A single arginine stands among the rings and greasy side chains of our site, on a DUF7662 domain-containing protein from Deinococcus.

The target reads: MSKSSADYSPIGQFLSQQQEATCKLSFEQIERLLGFKLPFAARTLRPFWSMPKYQHIQGWTRQGWETERVDFVLETVTFKRSEGKKKR

Our starting point is a 76-residue minibinder: SNRELKKEIISILEELIPKLKNSKFAELRSFVPDFEGLAAILKSLVAKGEDMDRSNLEFLKGFFKPMIDIVDEANS

A model of the two together, with the target as the first chain:
Amino acid sequence: MSKSSADYSPIGQFLSQQQEATCKLSFEQIERLLGFKLPFAARTLRPFWSMPKYQHIQGWTRQGWETERVDFVLETVTFKRSEGKKKR
Amino acid sequence: SNRELKKEIISILEELIPKLKNSKFAELRSFVPDFEGLAAILKSLVAKGEDMDRSNLEFLKGFFKPMIDIVDEANS
Repeated sequence: MSKSSADYSPIGQFLSQQQEATCKLSFEQIERLLGFKLPFAARTLRPFWSMPKYQHIQGWTRQGWETERVDFVLETVTFKRSEGKKKR
Repeated sequence: SNRELKKEIISILEELIPKLKNSKFAELRSFVPDFEGLAAILKSLVAKGEDMDRSNLEFLKGFFKPMIDIVDEANS
């Protein structure tokens, strides 16, 4: 259970249900999965989504997914299943 | 204060930016425009005396503070 940190695990839960190797989600779709608005950093900084040492990124990396691309103009994130990895 | 939080984040970004620019990893170098853009936004807000939502500033501080160590480790 998250203490004072926002919980991003719903993203990984959703992605684990996908059969495709990639999944593009809009920020709006992500906010619906999360139940809260994305912070300013999420809408402006690529490392928010891609630096694997951050705790919130574990919300999808634990499910074997990683961020492929963020498009701040279209407001989308493309996730991909990690290479060499096991989908389960 | 809001002003002090913005200045603190600017200071952290100014430490990070050269570490990213000097990295041999293209991915880290690719973050430089984002960080420079954010620093410019924060500097403009400070100059105008304008506030940014405090919860966003606190998040940014917590986001960037540990990144110094993360980047140093990646570059080692």

Every structure and outcome here is a model's prediction, and experiments might disagree. Each variant mutates the incumbent, the best binder so far.

## Variant 1: D34K+F63H

We reverse a charge on binder helix 2 and replace a phenylalanine on helix 3. The starting design has no reliable docking position, so their contacts are unknown. The predicted verdict: destabilizing for binding. The placement stays uncertain, leaving no contacts to explain why.

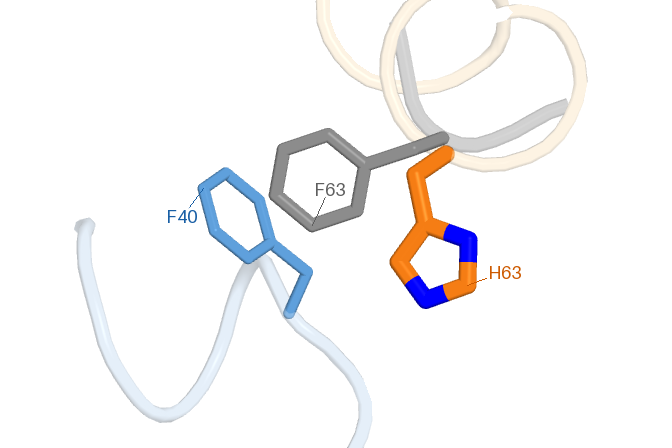
F63H near target Phe40, with the old binder laid onto the new pose; the old side chain is gray, the new one orange and the target blue. Only one of the repeated predictions is pictured each time, with dashes for its possible hydrogen bonds; the text follows the consensus of the predictions, so the two can differ.

## Variant 2: L38N+L60I

Next come leucines on helices 2 and 3, again without known partners. Should these mutations be made, recognition of the target is expected to deteriorate. The binder still doesn't settle, so we cannot say which is responsible.

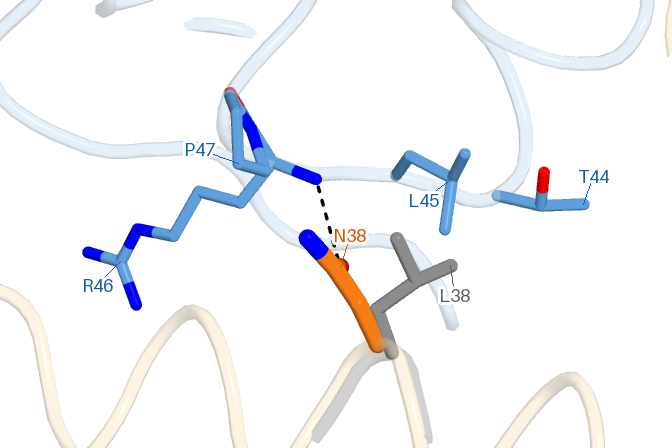
L38N near target Thr44, Leu45, Arg46 and Pro47, with the old binder laid onto the new pose.

## Variant 3: V32I+G62Q

This pair enlarges a residue on each of those helices, contacts still unknown. Introduced into this binder, it is a large predicted improvement, and we have a new incumbent. Yet neither new side chain holds a steady contact with the target. The effect may be internal, since glutamine favors a helix more than glycine does and isoleucine fills more space than valine.

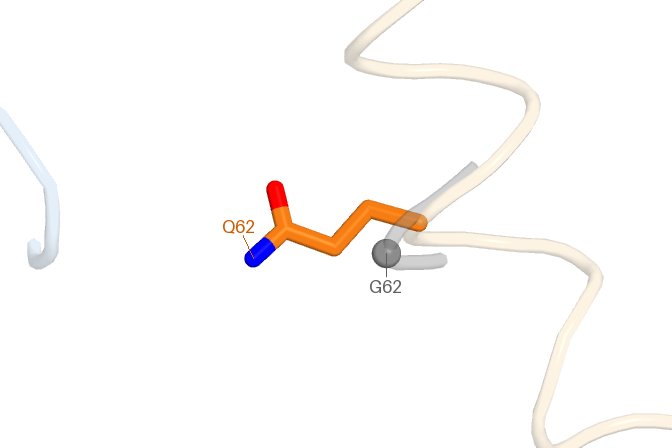
G62Q, with no target residue close enough to draw.

## Variant 4: N56D+D69E

On binder helix 3, Asn56 rests against target Phe40, while Asp69 has no regular partner. The computed verdict: stabilizing for binding, so both mutations stay. Asp56 keeps that packing, hydrogen-bonds to the Phe40 backbone and forms a salt bridge with target Lys3. Elsewhere, binder Pro66 reaches target Tyr54 and binder Leu60 leaves Phe40. The new polar contacts plausibly help, though Glu69, still unengaged, could contribute.

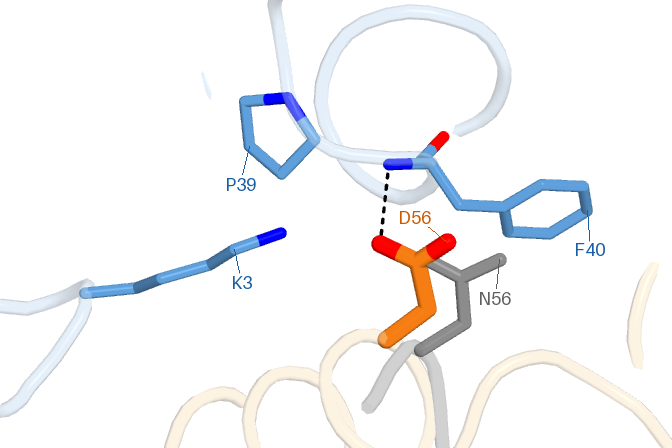
N56D with target Lys3, Pro39 and Phe40.

## Variant 5: M52L+F64E

Binder Met52, in a loop, lies against target Phe40, and Phe64 on helix 3 covers target Leu45. With these mutations, predicted recognition deteriorates. Leu52 still meets Phe40, but Glu64 lets go, and contacts with target Pro39 and Pro47 are lost too. A carboxylate is probably a poor substitute for a ring beside leucine.

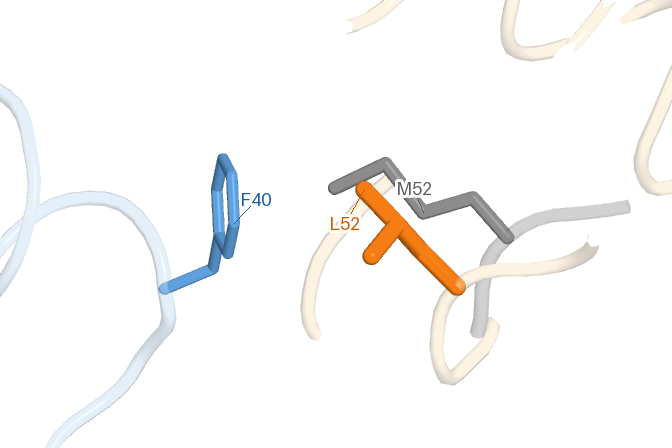
M52L with target Phe40.

## Variant 6: E27Y+P66K

Glu27 on binder helix 2 only grazes target Ser50 and Met51; Pro66 on helix 3 touches target Tyr54. In this binder, the pair is a predicted improvement, and we carry it forward. Tyr27 lies against target Pro52, and Lys66 keeps Tyr54. Helix 2 gains packing on target Pro47, Ser50 and Met51 while giving up some on Leu45, and binder Asp56 loses its backbone hydrogen bond. The added ring could help, as could removing a proline from a helix.

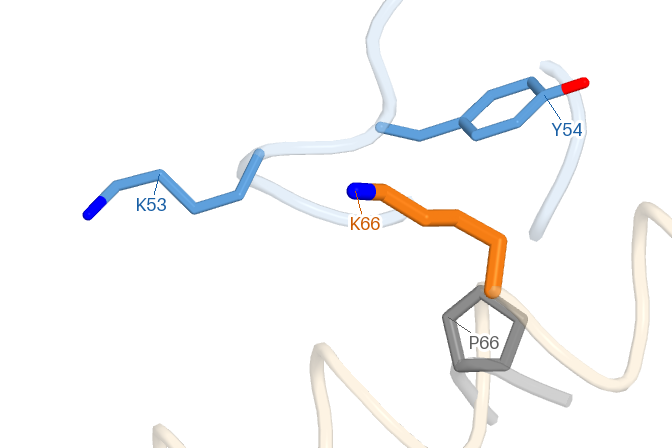
P66K with target Lys53 and Tyr54.

## Variant 7: F31L+L38R

Both sit on binder helix 2, where Phe31 spans target Arg46, Pro47, Ser50 and Met51, and Leu38 touches target Leu45. The modelled verdict: strongly destabilizing for binding. Leu31 retains only Met51, Arg38 lies against target Phe40 and Leu45, and binder Asp34 loses its hydrogen bond to the Arg46 backbone. A charge on that greasy patch may be costly, though the smaller residue at 31 could share the blame.

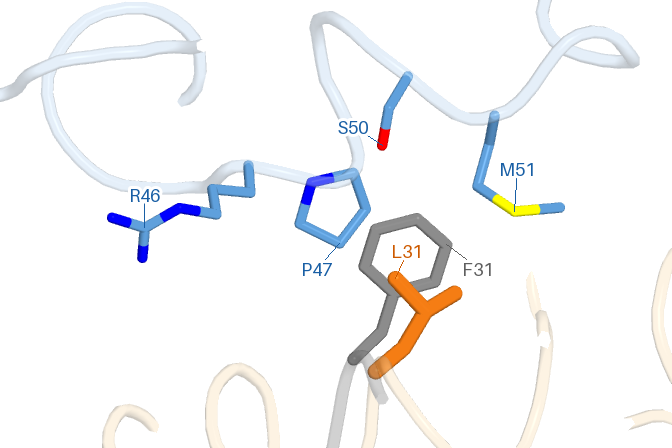
F31L with target Arg46, Pro47, Ser50 and Met51.

## Variant 8: F59N+F64Y

On binder helix 3, Phe59 nestles among target Pro39, Ala41, Phe48 and His56, and Phe64 covers Leu45. Should we make these mutations, recognition is predicted to deteriorate sharply. Tyr64 keeps its partner, but Asn59 trades all that packing for a hydrogen bond to the Ala41 backbone. Binder Asp34 again loses its backbone bond. The missing ring is the likelier cause.

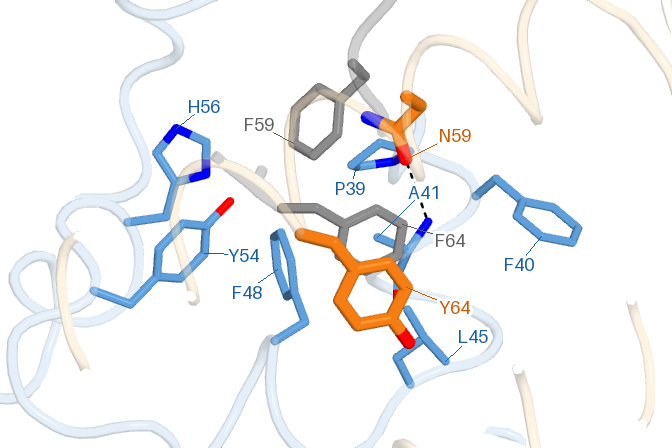
F59N+F64Y with target Pro39, Phe40, Ala41, Leu45, Phe48, Tyr54 and His56.

## Variant 9: F31V+L60Q

We return to binder Phe31, on the target's Arg46 to Met51 stretch, along with Leu60, which in the incumbent touches target Phe40 and Ala41. Introduced together, these are a neutral change for predicted binding, so the incumbent stands. Val31 touches only Pro47 and Gln60 just brushes Phe40, but binder Asp34 and Phe35 pick up target Leu45. That rearrangement may compensate. The ring at 31 appears dispensable, which turns suspicion toward Arg38 in variant 7.

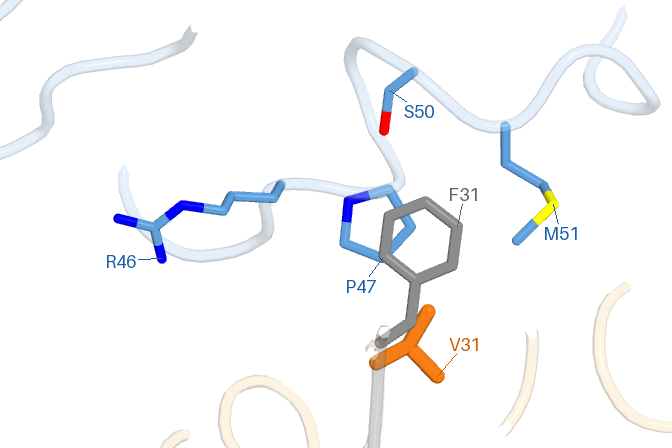
F31V with target Arg46, Pro47, Ser50 and Met51.

## Variant 10: S30D+D56V

The backbone of Ser30, on binder helix 2, hydrogen-bonds to target Arg46, and Asp56 rests on target Phe40. The predicted verdict: strongly destabilizing for binding. Both contacts survive, but binder Asp34 loses its packing and backbone bond with Arg46. Perhaps a second carboxylate one turn away disturbs it, or valine suits helix 3 poorly.

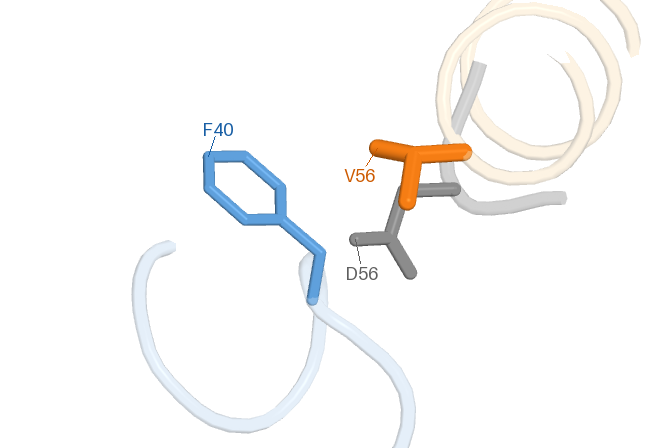
D56V with target Phe40.

## Variant 11: Y27K+Q62G

Binder Tyr27 touches target Pro52, while Gln62 has no lasting target contact. With these mutations, recognition is expected to continue about unaltered, and we keep the incumbent. Lys27 reaches target Ser50 and Pro52, so a long chain can apparently stand in for the ring. Gly62 remains unengaged, and its harmless return casts doubt on glutamine as the explanation for variant 3.

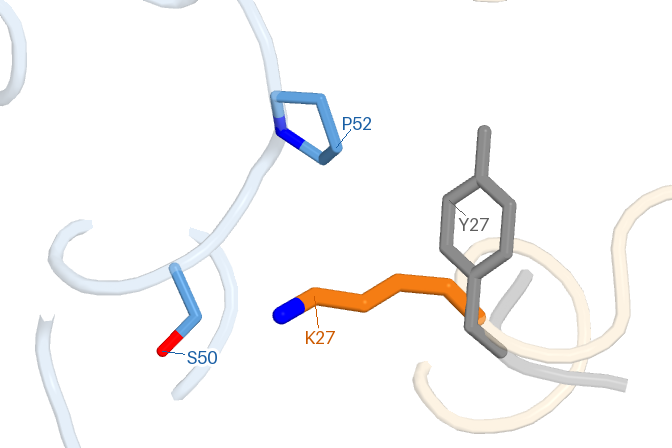
Y27K with target Ser50 and Pro52.

## Variant 12: F35Q+F59I

Phe35 on binder helix 2 meets target Pro47, and Phe59 fills the patch around target Phe48. In this binder, the pair is a major setback for predicted binding. The model can no longer place the binder reliably. Isoleucine may be too small at 59, as asparagine may have been, but we have also removed the ring at 35.

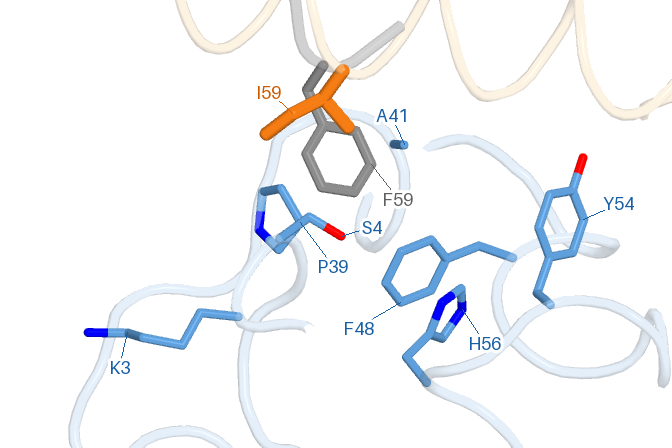
F59I with target Lys3, Ser4, Pro39, Ala41, Phe48, Tyr54 and His56.

## Variant 13: M52I+L60A

Binder Met52 and Leu60 both lean on target Phe40, with Leu60 also touching Ala41. The computed verdict: destabilizing for binding. Ile52 keeps its contact, Ala60 falls short of the target, and helix 2 shuffles its partners. Since glutamine was tolerated at 60, length may matter more there than greasiness. Alternatively, 52 may prefer flexible methionine, as both variants replacing it fare worse.

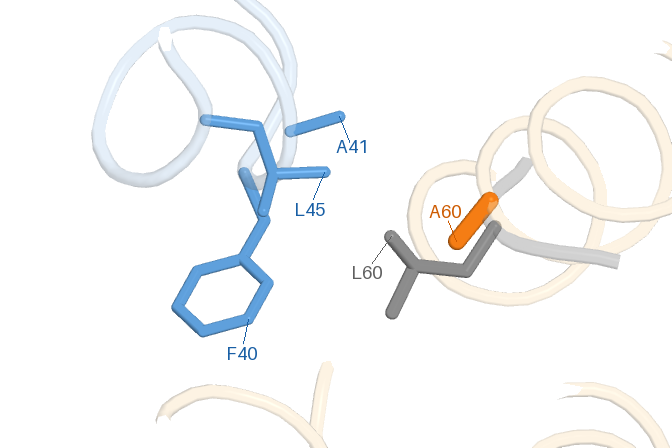
L60A with target Phe40, Ala41 and Leu45.

## Variant 14: Y27F+D34S

Binder Tyr27 touches target Pro52. Asp34 packs against target Arg46 and Pro47, holding the arginine by both a salt bridge and a backbone hydrogen bond. Should these mutations be made, predicted recognition deteriorates severely. No dependable docking position remains. Position 27 has already accepted lysine, so losing the carboxylate at 34 is the more plausible cause.

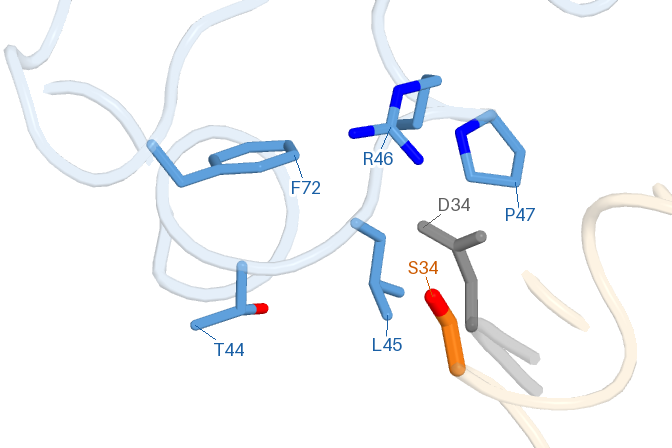
D34S with target Thr44, Leu45, Arg46, Pro47 and Phe72.

## Variant 15: F31Y+A40K

On binder helix 2, Phe31 covers target Arg46, Pro47, Ser50 and Met51, while Ala40 makes no steady contact. Introduced here, the pair is neutral for predicted binding and is not kept. Tyr31 preserves most of the packing and hydrogen-bonds to Ser50; Lys40 stays unengaged. The new bond may merely repay the cost of taking a hydroxyl out of water.

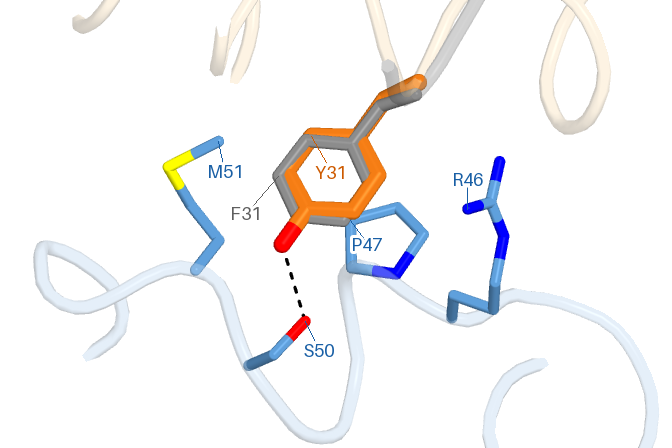
F31Y with target Arg46, Pro47, Ser50 and Met51.

## Variant 16: L38F+D56Y

Binder Leu38 touches target Leu45, and Asp56 touches target Phe40. The modelled verdict: destabilizing for binding. Both new rings meet Phe40, and Phe38 keeps Leu45, but binder Asp34 loses its bond to the Arg46 backbone. Extra bulk may nudge helix 2 out of position.

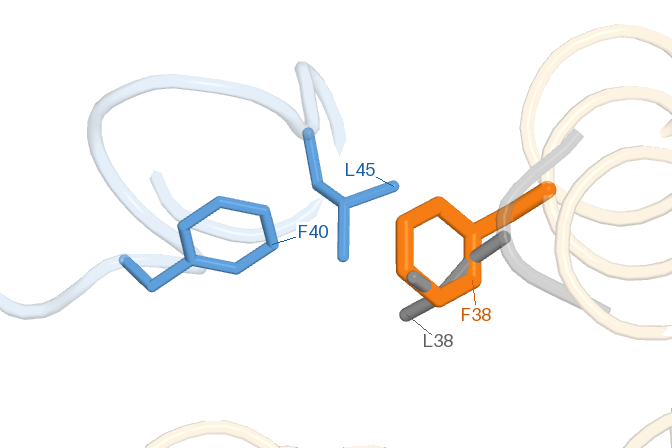
L38F with target Phe40 and Leu45.

## What this target wants

The best design is variant 6, carrying E27Y+V32I+N56D+G62Q+P66K+D69E. Its predicted binding is far better than the start's, with a confidently modelled interface.

Its sequence is: SNRELKKEIISILEELIPKLKNSKFAYLRSFIPDFEGLAAILKSLVAKGEDMDRSDLEFLKQFFKKMIEIVDEANS

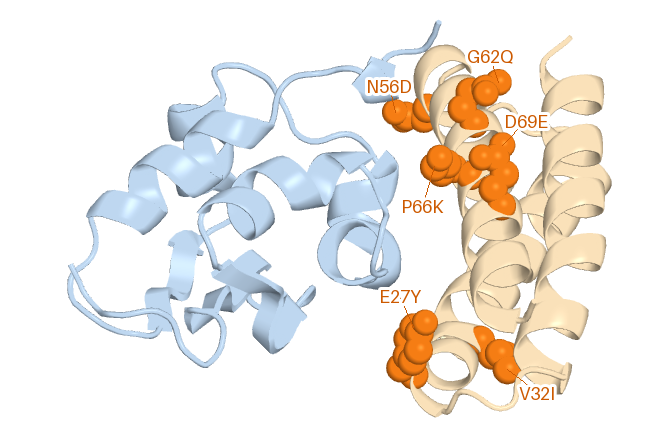
The final complex, with the target pale blue, the binder pale orange and side chains that differ from the start as orange spheres.

Because mutations came in pairs, our assignments are inferences. The predictions favor an aspartate at binder position 34, gripping target Arg46; every variant that loses its backbone bond fares worse. They also favor phenylalanine at 59, against target Pro39, Ala41, Phe48 and His56.

Around these anchors, the models prefer nonpolar cover: binder Leu38 and Phe64 on target Leu45, Phe35 on Pro47, and Met52 and Leu60 on Phe40, with Asp56 alongside. Binder Phe63, Lys66, Met67 and Ile70 surround target Tyr54, though the last two go untested. Positions 27 and 31 are more forgiving, accepting lysine at the first and valine or tyrosine at the second.

The predictions argue against charges facing target Leu45, extra bulk at binder 38 and 56, a second acid at 30, and trimming 34, 59 or 60 to short side chains.